Mutations in a nanobody designed against a Hydra splicing factor

The target was splicing factor, arginine/serine-rich 19-like, from Hydra vulgaris.

Target sequence, possibly a single domain: MKERSENMGSSKPKSTDYLMRRAKVEEQMKRVLKVYFKNREITKEEYKNILKKAVPQVTLSDSPIIPAKIQSLMTKFVRKCKGQRLREDKKSTKTATKTATKTKKEFAEQQR

Starting nanobody, numbered sequentially along the chain: EVQLVESGGGLVQAGGSLRLSCVASGIIVEDEVLAWYRQPPGNERDWVATIFDEITLYADSVKGRFTVSRDNAKNTLYLQMNSLEPEDTATYYCWDVLDDIWGQGTLVTVSS

Co-folded model of the target and the binder:
Amino acid sequence: MKERSENMGSSKPKSTDYLMRRAKVEEQMKRVLKVYFKNREITKEEYKNILKKAVPQVTLSDSPIIPAKIQSLMTKFVRKCKGQRLREDKKSTKTATKTATKTKKEFAEQQR
Amino acid sequence: EVQLVESGGGLVQAGGSLRLSCVASGIIVEDEVLAWYRQPPGNERDWVATIFDEITLYADSVKGRFTVSRDNAKNTLYLQMNSLEPEDTATYYCWDVLDDIWGQGTLVTVSS
């Protein structure tokens, strides 16, 4: 047991065990999402966003990394993305244009 | 539109128990990926627990003491917190992971 662990109140050390676990979790999630991405069921941005939201929760869990649980979680994300995209498409071209403009605006602000 | 409202926070003595509620509207809690996060005073938000389908995930620091659950009839997410410790003092938030919507939070204070 390491005395420099979370007990020290240090705000953000990332241990080697954490980084190795995160890499395993990411690999398992990417394996599932890659199939959906190749089948064009999700976009590249959706792929990245799903990983950003899902990786921390599974990585920080003390539970074993179980492929079936990873698959279930990824499938729920994919289904939600597809439903949201379908709903946004039906709402109108006005909404789609607004979304694309917002994305470019955020990128431009980042470059300033 | 999606809204999440936490309640049930308050002052409790160490070793005590408390149940938090997150009432949802605009989504069906049974279908979502829902999480609890907490923000200790002066610190960043920390992940606590996630529930989706029949799967629950817990942070190591709360495993065995906290239980996340749903009541689908009330469209409500719960966090049962037992054996509370002063380190559990925080504002607790529920998060609709798939929609990226947060509640306003409910304060839990654990005193000795």

All structures and binding effects described here were predicted by computation, not measured in the laboratory.

Round 1. For L98F with D99G, the model indicated impaired binding relative to the starting design, which remained the baseline. In the binder's CDR3, Leu98 had packed against target Lys76, Phe77 and Lys80. Phe98 lost Lys76 but reached Cys81 and Gln84, and its backbone hydrogen-bonded to Lys53. Gly99 gave up the aspartate's salt bridge to target Lys80 and hydrogen bond to Gln84. The added packing may not have compensated for these polar losses.

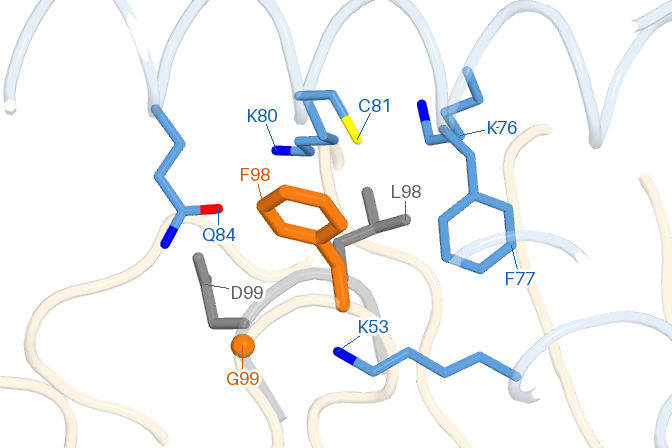
L98F and D99G near target Lys53, Lys76, Phe77, Lys80, Cys81 and Gln84, with old side chains gray, new ones orange and target residues blue. Dashes in these pictures mark polar contacts in a single prediction; some don't hold up in repeat predictions, and the text doesn't count them.

Round 2. Introducing T50S and D53V into CDR2 greatly decreased predicted affinity, and no reliable complex was obtained. Binder Thr50 had packed against and hydrogen-bonded to target Gln57, while binder Asp53 had formed a hydrogen bond to Ser72 and a salt bridge to Lys76. Serine keeps the hydroxyl but lacks threonine's methyl group, and valine cannot pair with a charge. Either change could have been responsible.

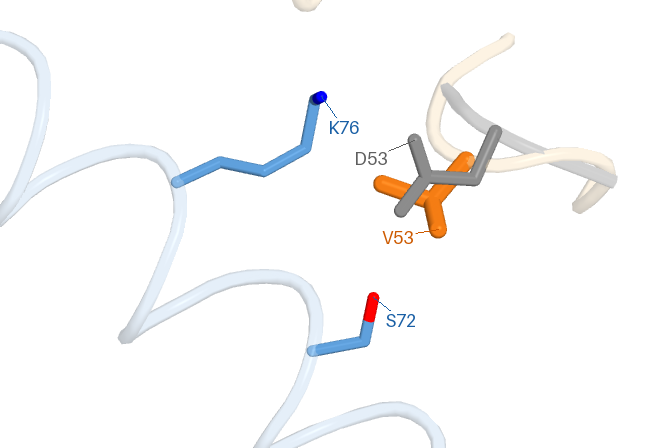
D53V, overlaid on the earlier pose, with target Ser72 and Lys76.

Round 3. Given F52G and A59P, the binder was expected to bind far worse, and its position on the target became uncertain. In CDR2, Phe52 had rested against target Ser72, Leu73 and Lys76, whereas Ala59 had only grazed Leu60. Glycine removed the whole packing side chain, a plausible cause, although proline could also have strained the backbone.

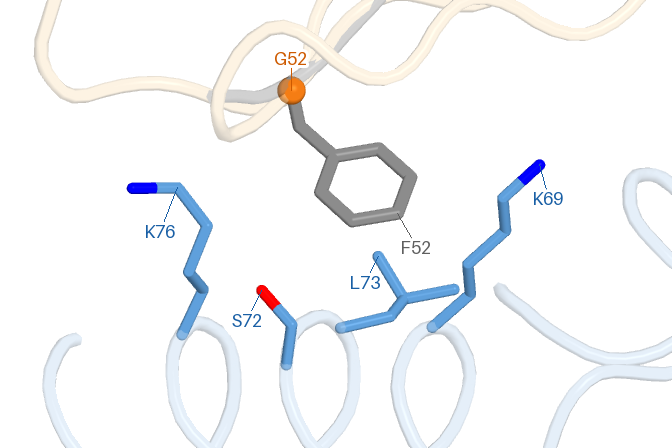
F52G, overlaid on the earlier pose, with target Lys69, Ser72, Leu73 and Lys76.

Round 4. With F52P and L98F, predicted affinity was greatly diminished versus the baseline, and no dependable pose emerged. The binder's Phe52 and Leu98 had both packed on the target helix carrying Lys76. Phe98 had allowed a defined complex in round 1, so suspicion fell more on Pro52, which offers little reach and restricts the backbone.

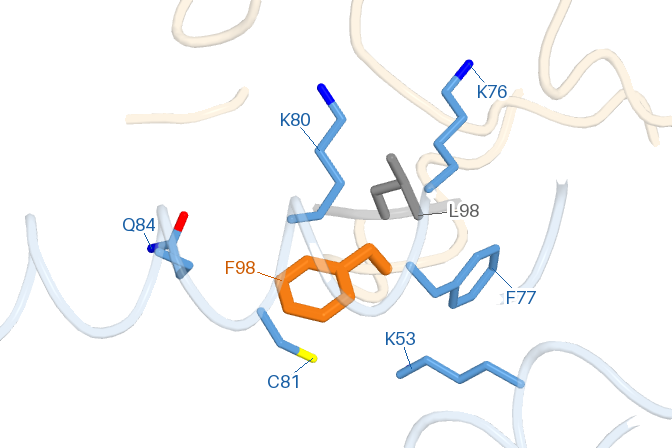
L98F with target Lys53, Lys76, Phe77, Lys80, Cys81 and Gln84.

Round 5. Model output for F52L with V97E showed severely impaired binding and no trustworthy placement. Leucine kept binder position 52 hydrophobic but changed its shape. In CDR3, Val97 had packed against target Lys53 and Phe77, with a backbone hydrogen bond to Lys53. Glutamate might suit a lysine, but burying its charge against a phenyl ring could be costly. The two effects were not separated.

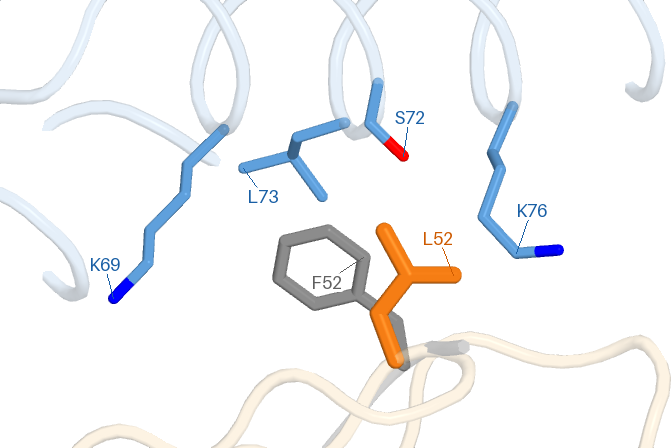
F52L, overlaid on the earlier pose, with target Lys69, Ser72, Leu73 and Lys76.

Round 6. Introducing D31S and L98F decreased the binder's predicted affinity. In CDR1, Ser31 retained the backbone hydrogen bond that Asp31 had made to target Lys76, though without the negative charge. Binder Phe98 made the same contacts as in round 1. Elsewhere, binder Tyr58 gained a backbone hydrogen bond to target Asp62, but Asp53 lost its bond to target Ser72 and Asp99 its salt bridge to target Lys80. The larger ring may have disturbed these polar contacts, but it was never tested alone.

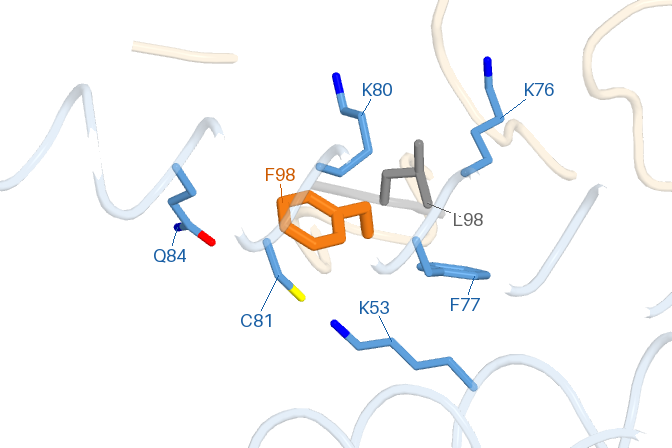
L98F beside target Lys53, Lys76, Phe77, Lys80, Cys81 and Gln84.

Round 7. A binder carrying Y58E and D100W was predicted to bind much more weakly, and it could not be placed with confidence. Its Tyr58, in CDR2, had only brushed target Leu60, Ser61 and Asp62, and its Asp100, in CDR3, had lain against Lys53. The pair put an acid near target Asp62 and replaced an acid beside a lysine with a bulky ring. Both changes could have worsened the charge match.

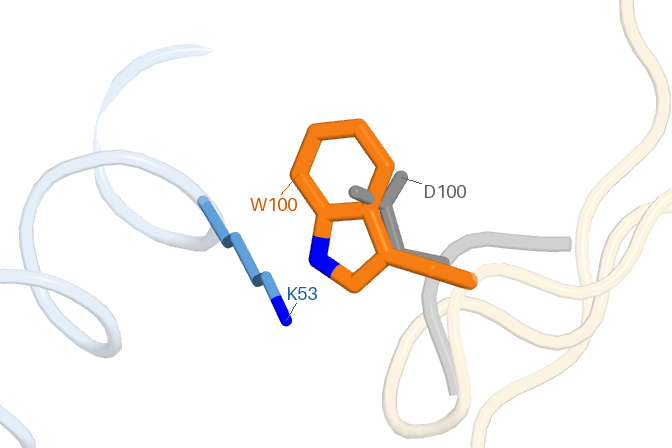
D100W with target Lys53.

Round 8. Under L57V, computed affinity fell far below the baseline, with no well-defined complex. Leu57 in the binder's CDR2 had packed against target Ser61. Valine is shorter and branches closer to the backbone, so it may have missed that surface or altered the local conformation. The single lost contact did not readily explain so large an effect.

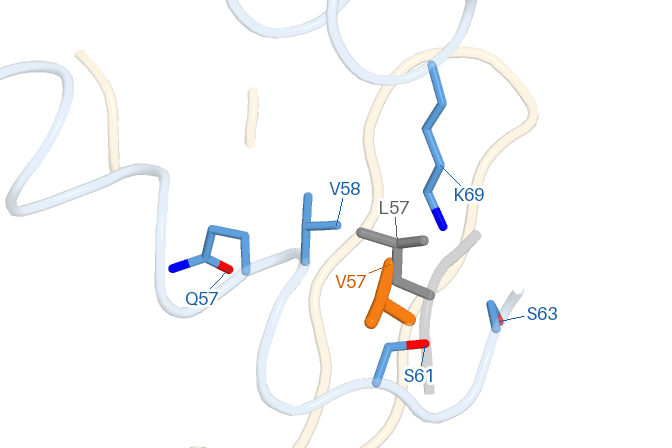
L57V with target Gln57, Val58, Ser61, Ser63 and Lys69.

Round 9. For D99N with D100M, the model returned strongly impaired binding and an unresolved pose. Binder Asp99 had engaged target Lys80 and Gln84, and binder Asp100 had sat against Lys53. Asparagine can still form hydrogen bonds, but together the mutations removed both negative charges from this stretch of CDR3, which probably suited the lysine-rich surface poorly.

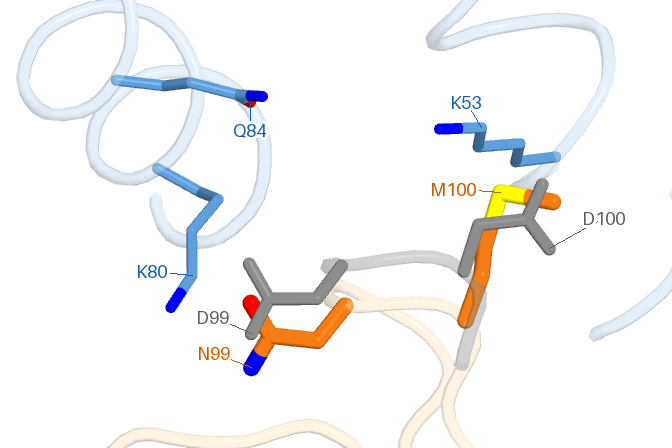
D99N and D100M with target Lys53, Lys80 and Gln84.

Round 10. Introducing A35Q sharply decreased predicted affinity and left no credible pose. Ala35, at the end of the binder's CDR1, had made only marginal contact with target Gln57, which was also contacted by binder Trp47 and Thr50. The much longer glutamine may have crowded this junction or disturbed the nanobody's own packing.

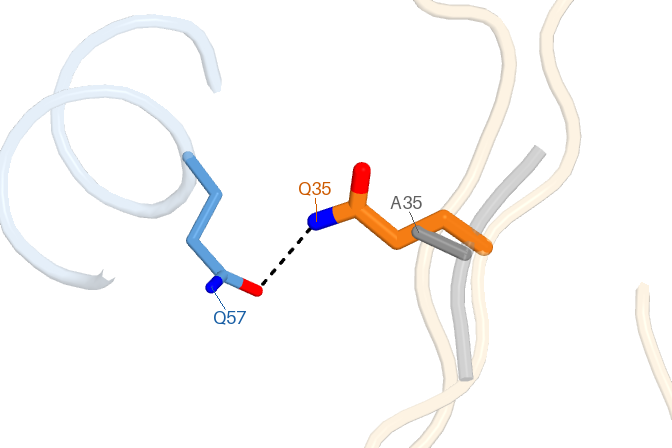
A35Q with target Gln57.

Round 11. Given D31Q and I55K, the binder was expected to bind far worse, so the starting design was still the baseline. Binder Gln31 kept the backbone hydrogen bond to target Lys76. In CDR2, Ile55 had packed against target Lys69, whereas Lys55 lay against Ser72, and binder Asp53 lost its hydrogen bond to that serine. A few contacts appeared elsewhere, but removing an acid and adding a base near these lysines probably outweighed them.

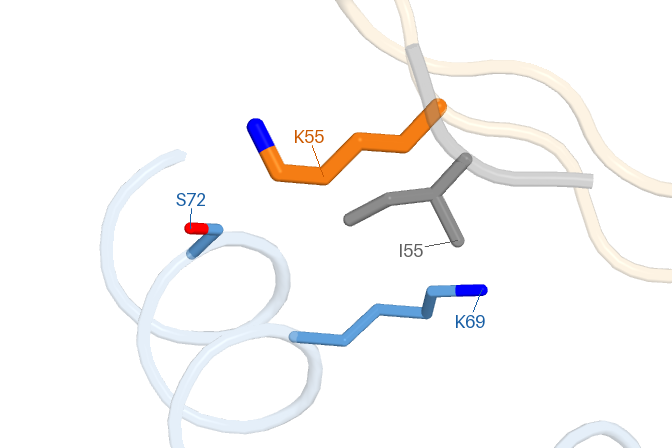
I55K with target Lys69 and Ser72.

Round 12. With F52Y, predicted affinity improved over the baseline, and the mutation was carried forward. Binder Tyr52 no longer packed against target Ser72, but it kept the contacts with Leu73 and Lys76 and added a hydrogen bond to the backbone of Lys69. The hydroxyl thus appeared to supply a polar anchor while the ring preserved most of the packing.

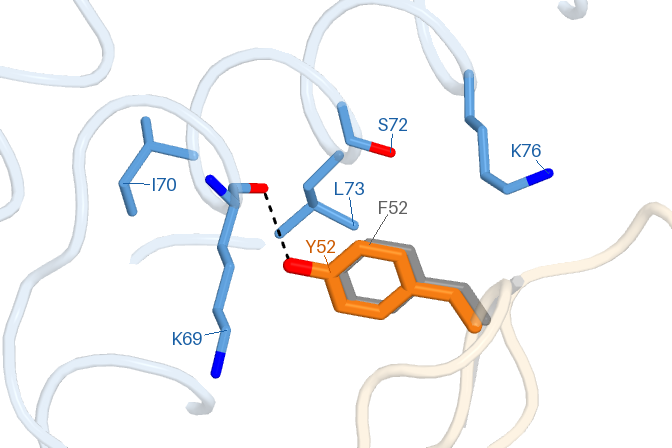
F52Y with target Lys69, Ile70, Ser72, Leu73 and Lys76.

Round 13. Model output for Y52F with L98M indicated impaired binding, and the Tyr52 baseline was kept. Reverting binder position 52 removed the hydrogen bond to target Lys69. Binder Met98 packed on the same three residues as leucine and added a backbone hydrogen bond to target Lys53, while binder Trp47, Leu57 and Trp95 lost packing on target Gln57, Val58 and Lys53, respectively. Loss of the hydroxyl was consistent with round 12, leaving methionine's own effect unclear.

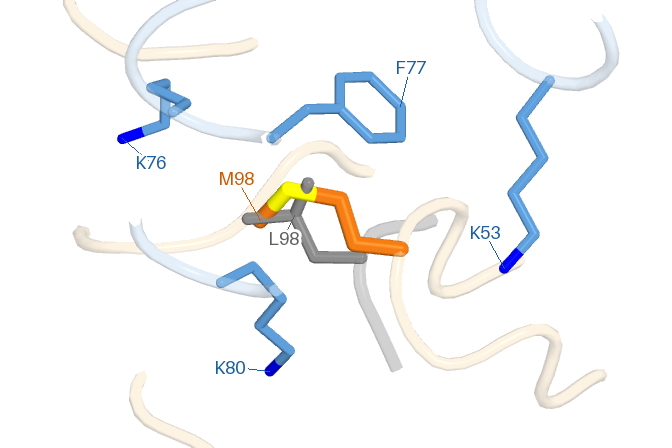
L98M with target Lys53, Lys76, Phe77 and Lys80.

Round 14. Introducing Y52G greatly decreased predicted affinity, and the complex was no longer reliably defined. Glycine could provide neither the hydrogen bond to target Lys69 nor the packing against Leu73 and Lys76. As a lone mutation, it supported the inference from round 3 that binder position 52 needed a substantial side chain.

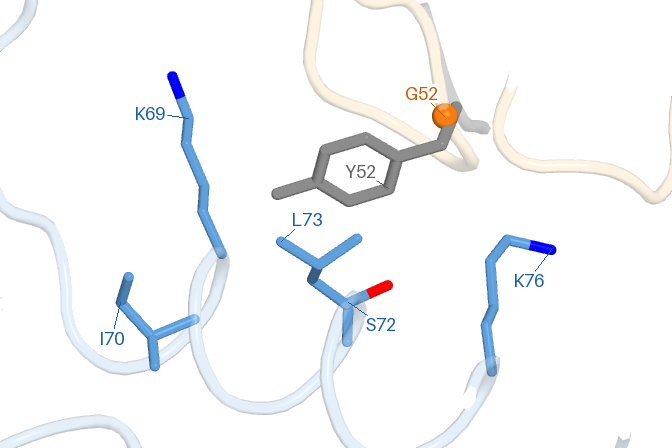
Y52G, overlaid on the earlier pose, with target Lys69, Ile70, Ser72, Leu73 and Lys76.

Round 15. A binder given I28T and Y52I was predicted to bind better and became the baseline. Its CDR1 position 28 made no persistent target contact before or after. The pose shifted, and binder Ile52 left target Lys69 and Leu73 to pack against Lys76, Phe77 and Lys80. CDR1 changed partners too: Asp31 lost target Lys76 and Val33 lost Leu73, while Glu30 gained a backbone hydrogen bond to Lys80. Binder Glu32 exchanged its salt bridge to target Lys80 for one to Arg87 and a hydrogen bond to Gln84. Isoleucine plausibly favored this placement farther along the helix, although a contribution from Thr28 could not be excluded.

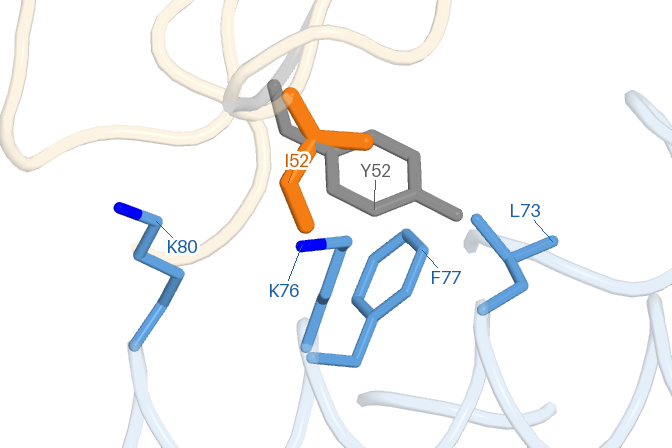
Y52I, with the old binder overlaid on the new pose, beside target Leu73, Lys76, Phe77 and Lys80.

Round 16. With V33P in CDR1, modelled affinity was greatly diminished versus the baseline. Binder Pro33 packed against target Phe77 and Lys80 as valine had, so direct contacts did not explain the drop. However, binder Glu30, Glu32 and Leu98 lost hydrogen bonds to target Lys80, Gln84 and Asn49, respectively, while Asp31 and Leu98 formed new backbone bonds to target Lys80 and Lys53. Proline's constrained backbone may have reshaped the loop unfavorably.

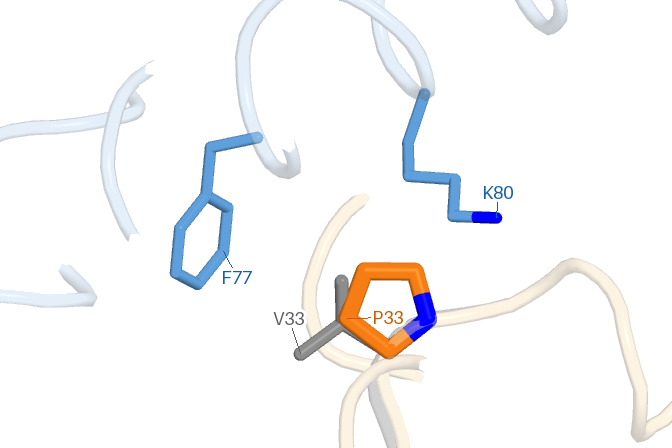
V33P with target Phe77 and Lys80.

Round 17. For D99N with D100E, the model indicated improved binding, and both mutations were carried forward. In the shifted pose, binder Asp99 had only hydrogen-bonded to target Gln84, a role Asn99 retained. Binder Asp100 had scarcely reached target Lys53, whereas the longer Glu100 packed against it and formed a salt bridge. Binder Ile55, Leu57 and Lys63 also gained contacts, while Glu32, Trp95 and Leu98 lost some. The salt bridge was the likeliest source of the gain. Unlike round 9, which began from a different pose, this pair kept an acid at position 100.

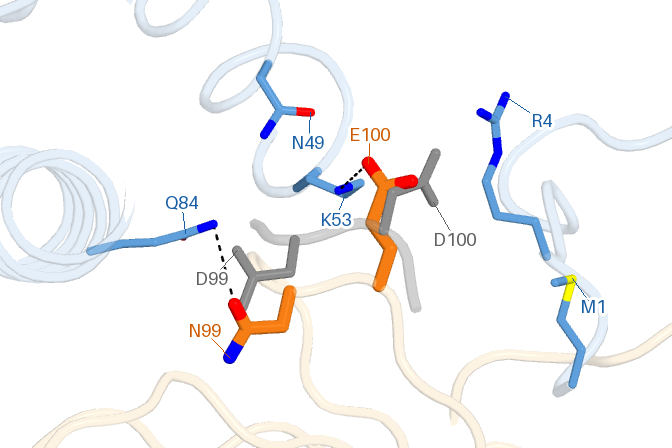
D99N and D100E with target Met1, Arg4, Asn49, Lys53 and Gln84.

Round 18. Introducing N99S left predicted affinity essentially unchanged, and the baseline was kept. The shorter Ser99 made little contact with target Gln84, to which binder Asn99 had hydrogen-bonded. Binder Leu98 also lost its backbone bond to Gln84, while Trp95 regained packing on target Lys53. The bonds to Gln84 therefore seemed dispensable, or their loss was offset.

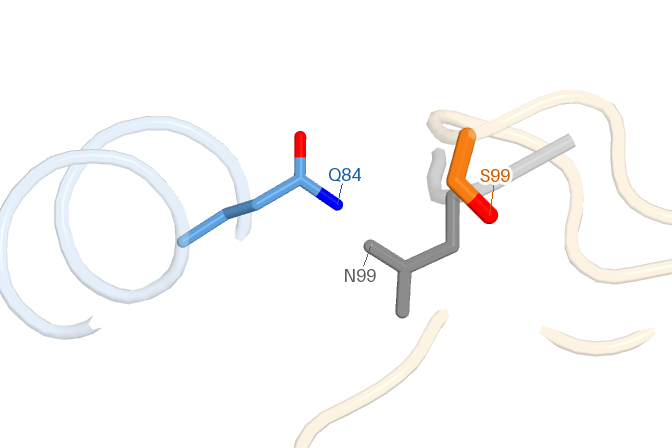
N99S with target Gln84.

The best design came from round 17 and carried I28T, F52I, D99N and D100E relative to the start. It had a confidently modelled interface and was predicted to bind far better than the starting nanobody.

Final sequence: EVQLVESGGGLVQAGGSLRLSCVASGITVEDEVLAWYRQPPGNERDWVATIIDEITLYADSVKGRFTVSRDNAKNTLYLQMNSLEPEDTATYYCWDVLNEIWGQGTLVTVSS

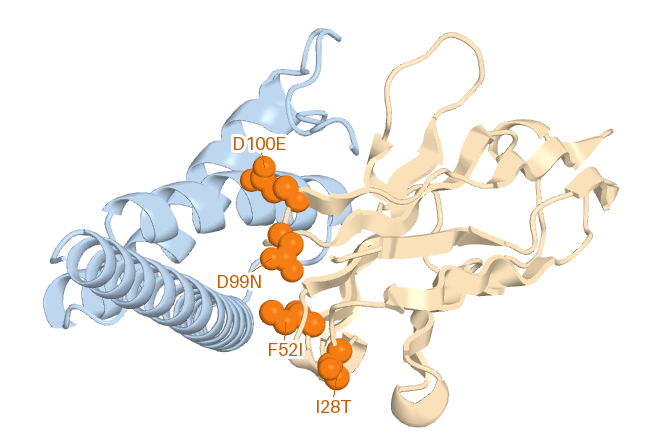
The whole final complex, with the target pale blue, the binder pale orange and side chains that differ from the start as orange spheres.

Overall, the predictions favored hydrophobic packing on a mostly helical target surface, bordered by acidic binder residues. Binder Val33, Ile52 and Leu98 covered target Phe77 and Lys80, while Ile55 and Leu57 covered Leu73. Position 52 did well with tyrosine in the original pose and isoleucine in the shifted one, so an aromatic ring was not required. Binder Trp47 and Thr50 held target Gln57, and Val97 engaged Lys53. Among the acids, binder Glu32 paired with target Arg87, Asp53 with Lys76 and Lys80, Glu54 with Lys76, and Glu100 with Lys53, where the longer side chain appeared useful. Position 99 accepted either asparagine or serine in the final pose.

The clearest changes to avoid, each predicted to be damaging on its own, were glycine at binder position 52, proline at 33, glutamine at 35 and valine at 57. Paired mutations also argued, less directly, against phenylalanine at 98, lysine at 55 and removing the acids at 53 or 100 that faced the target's lysines.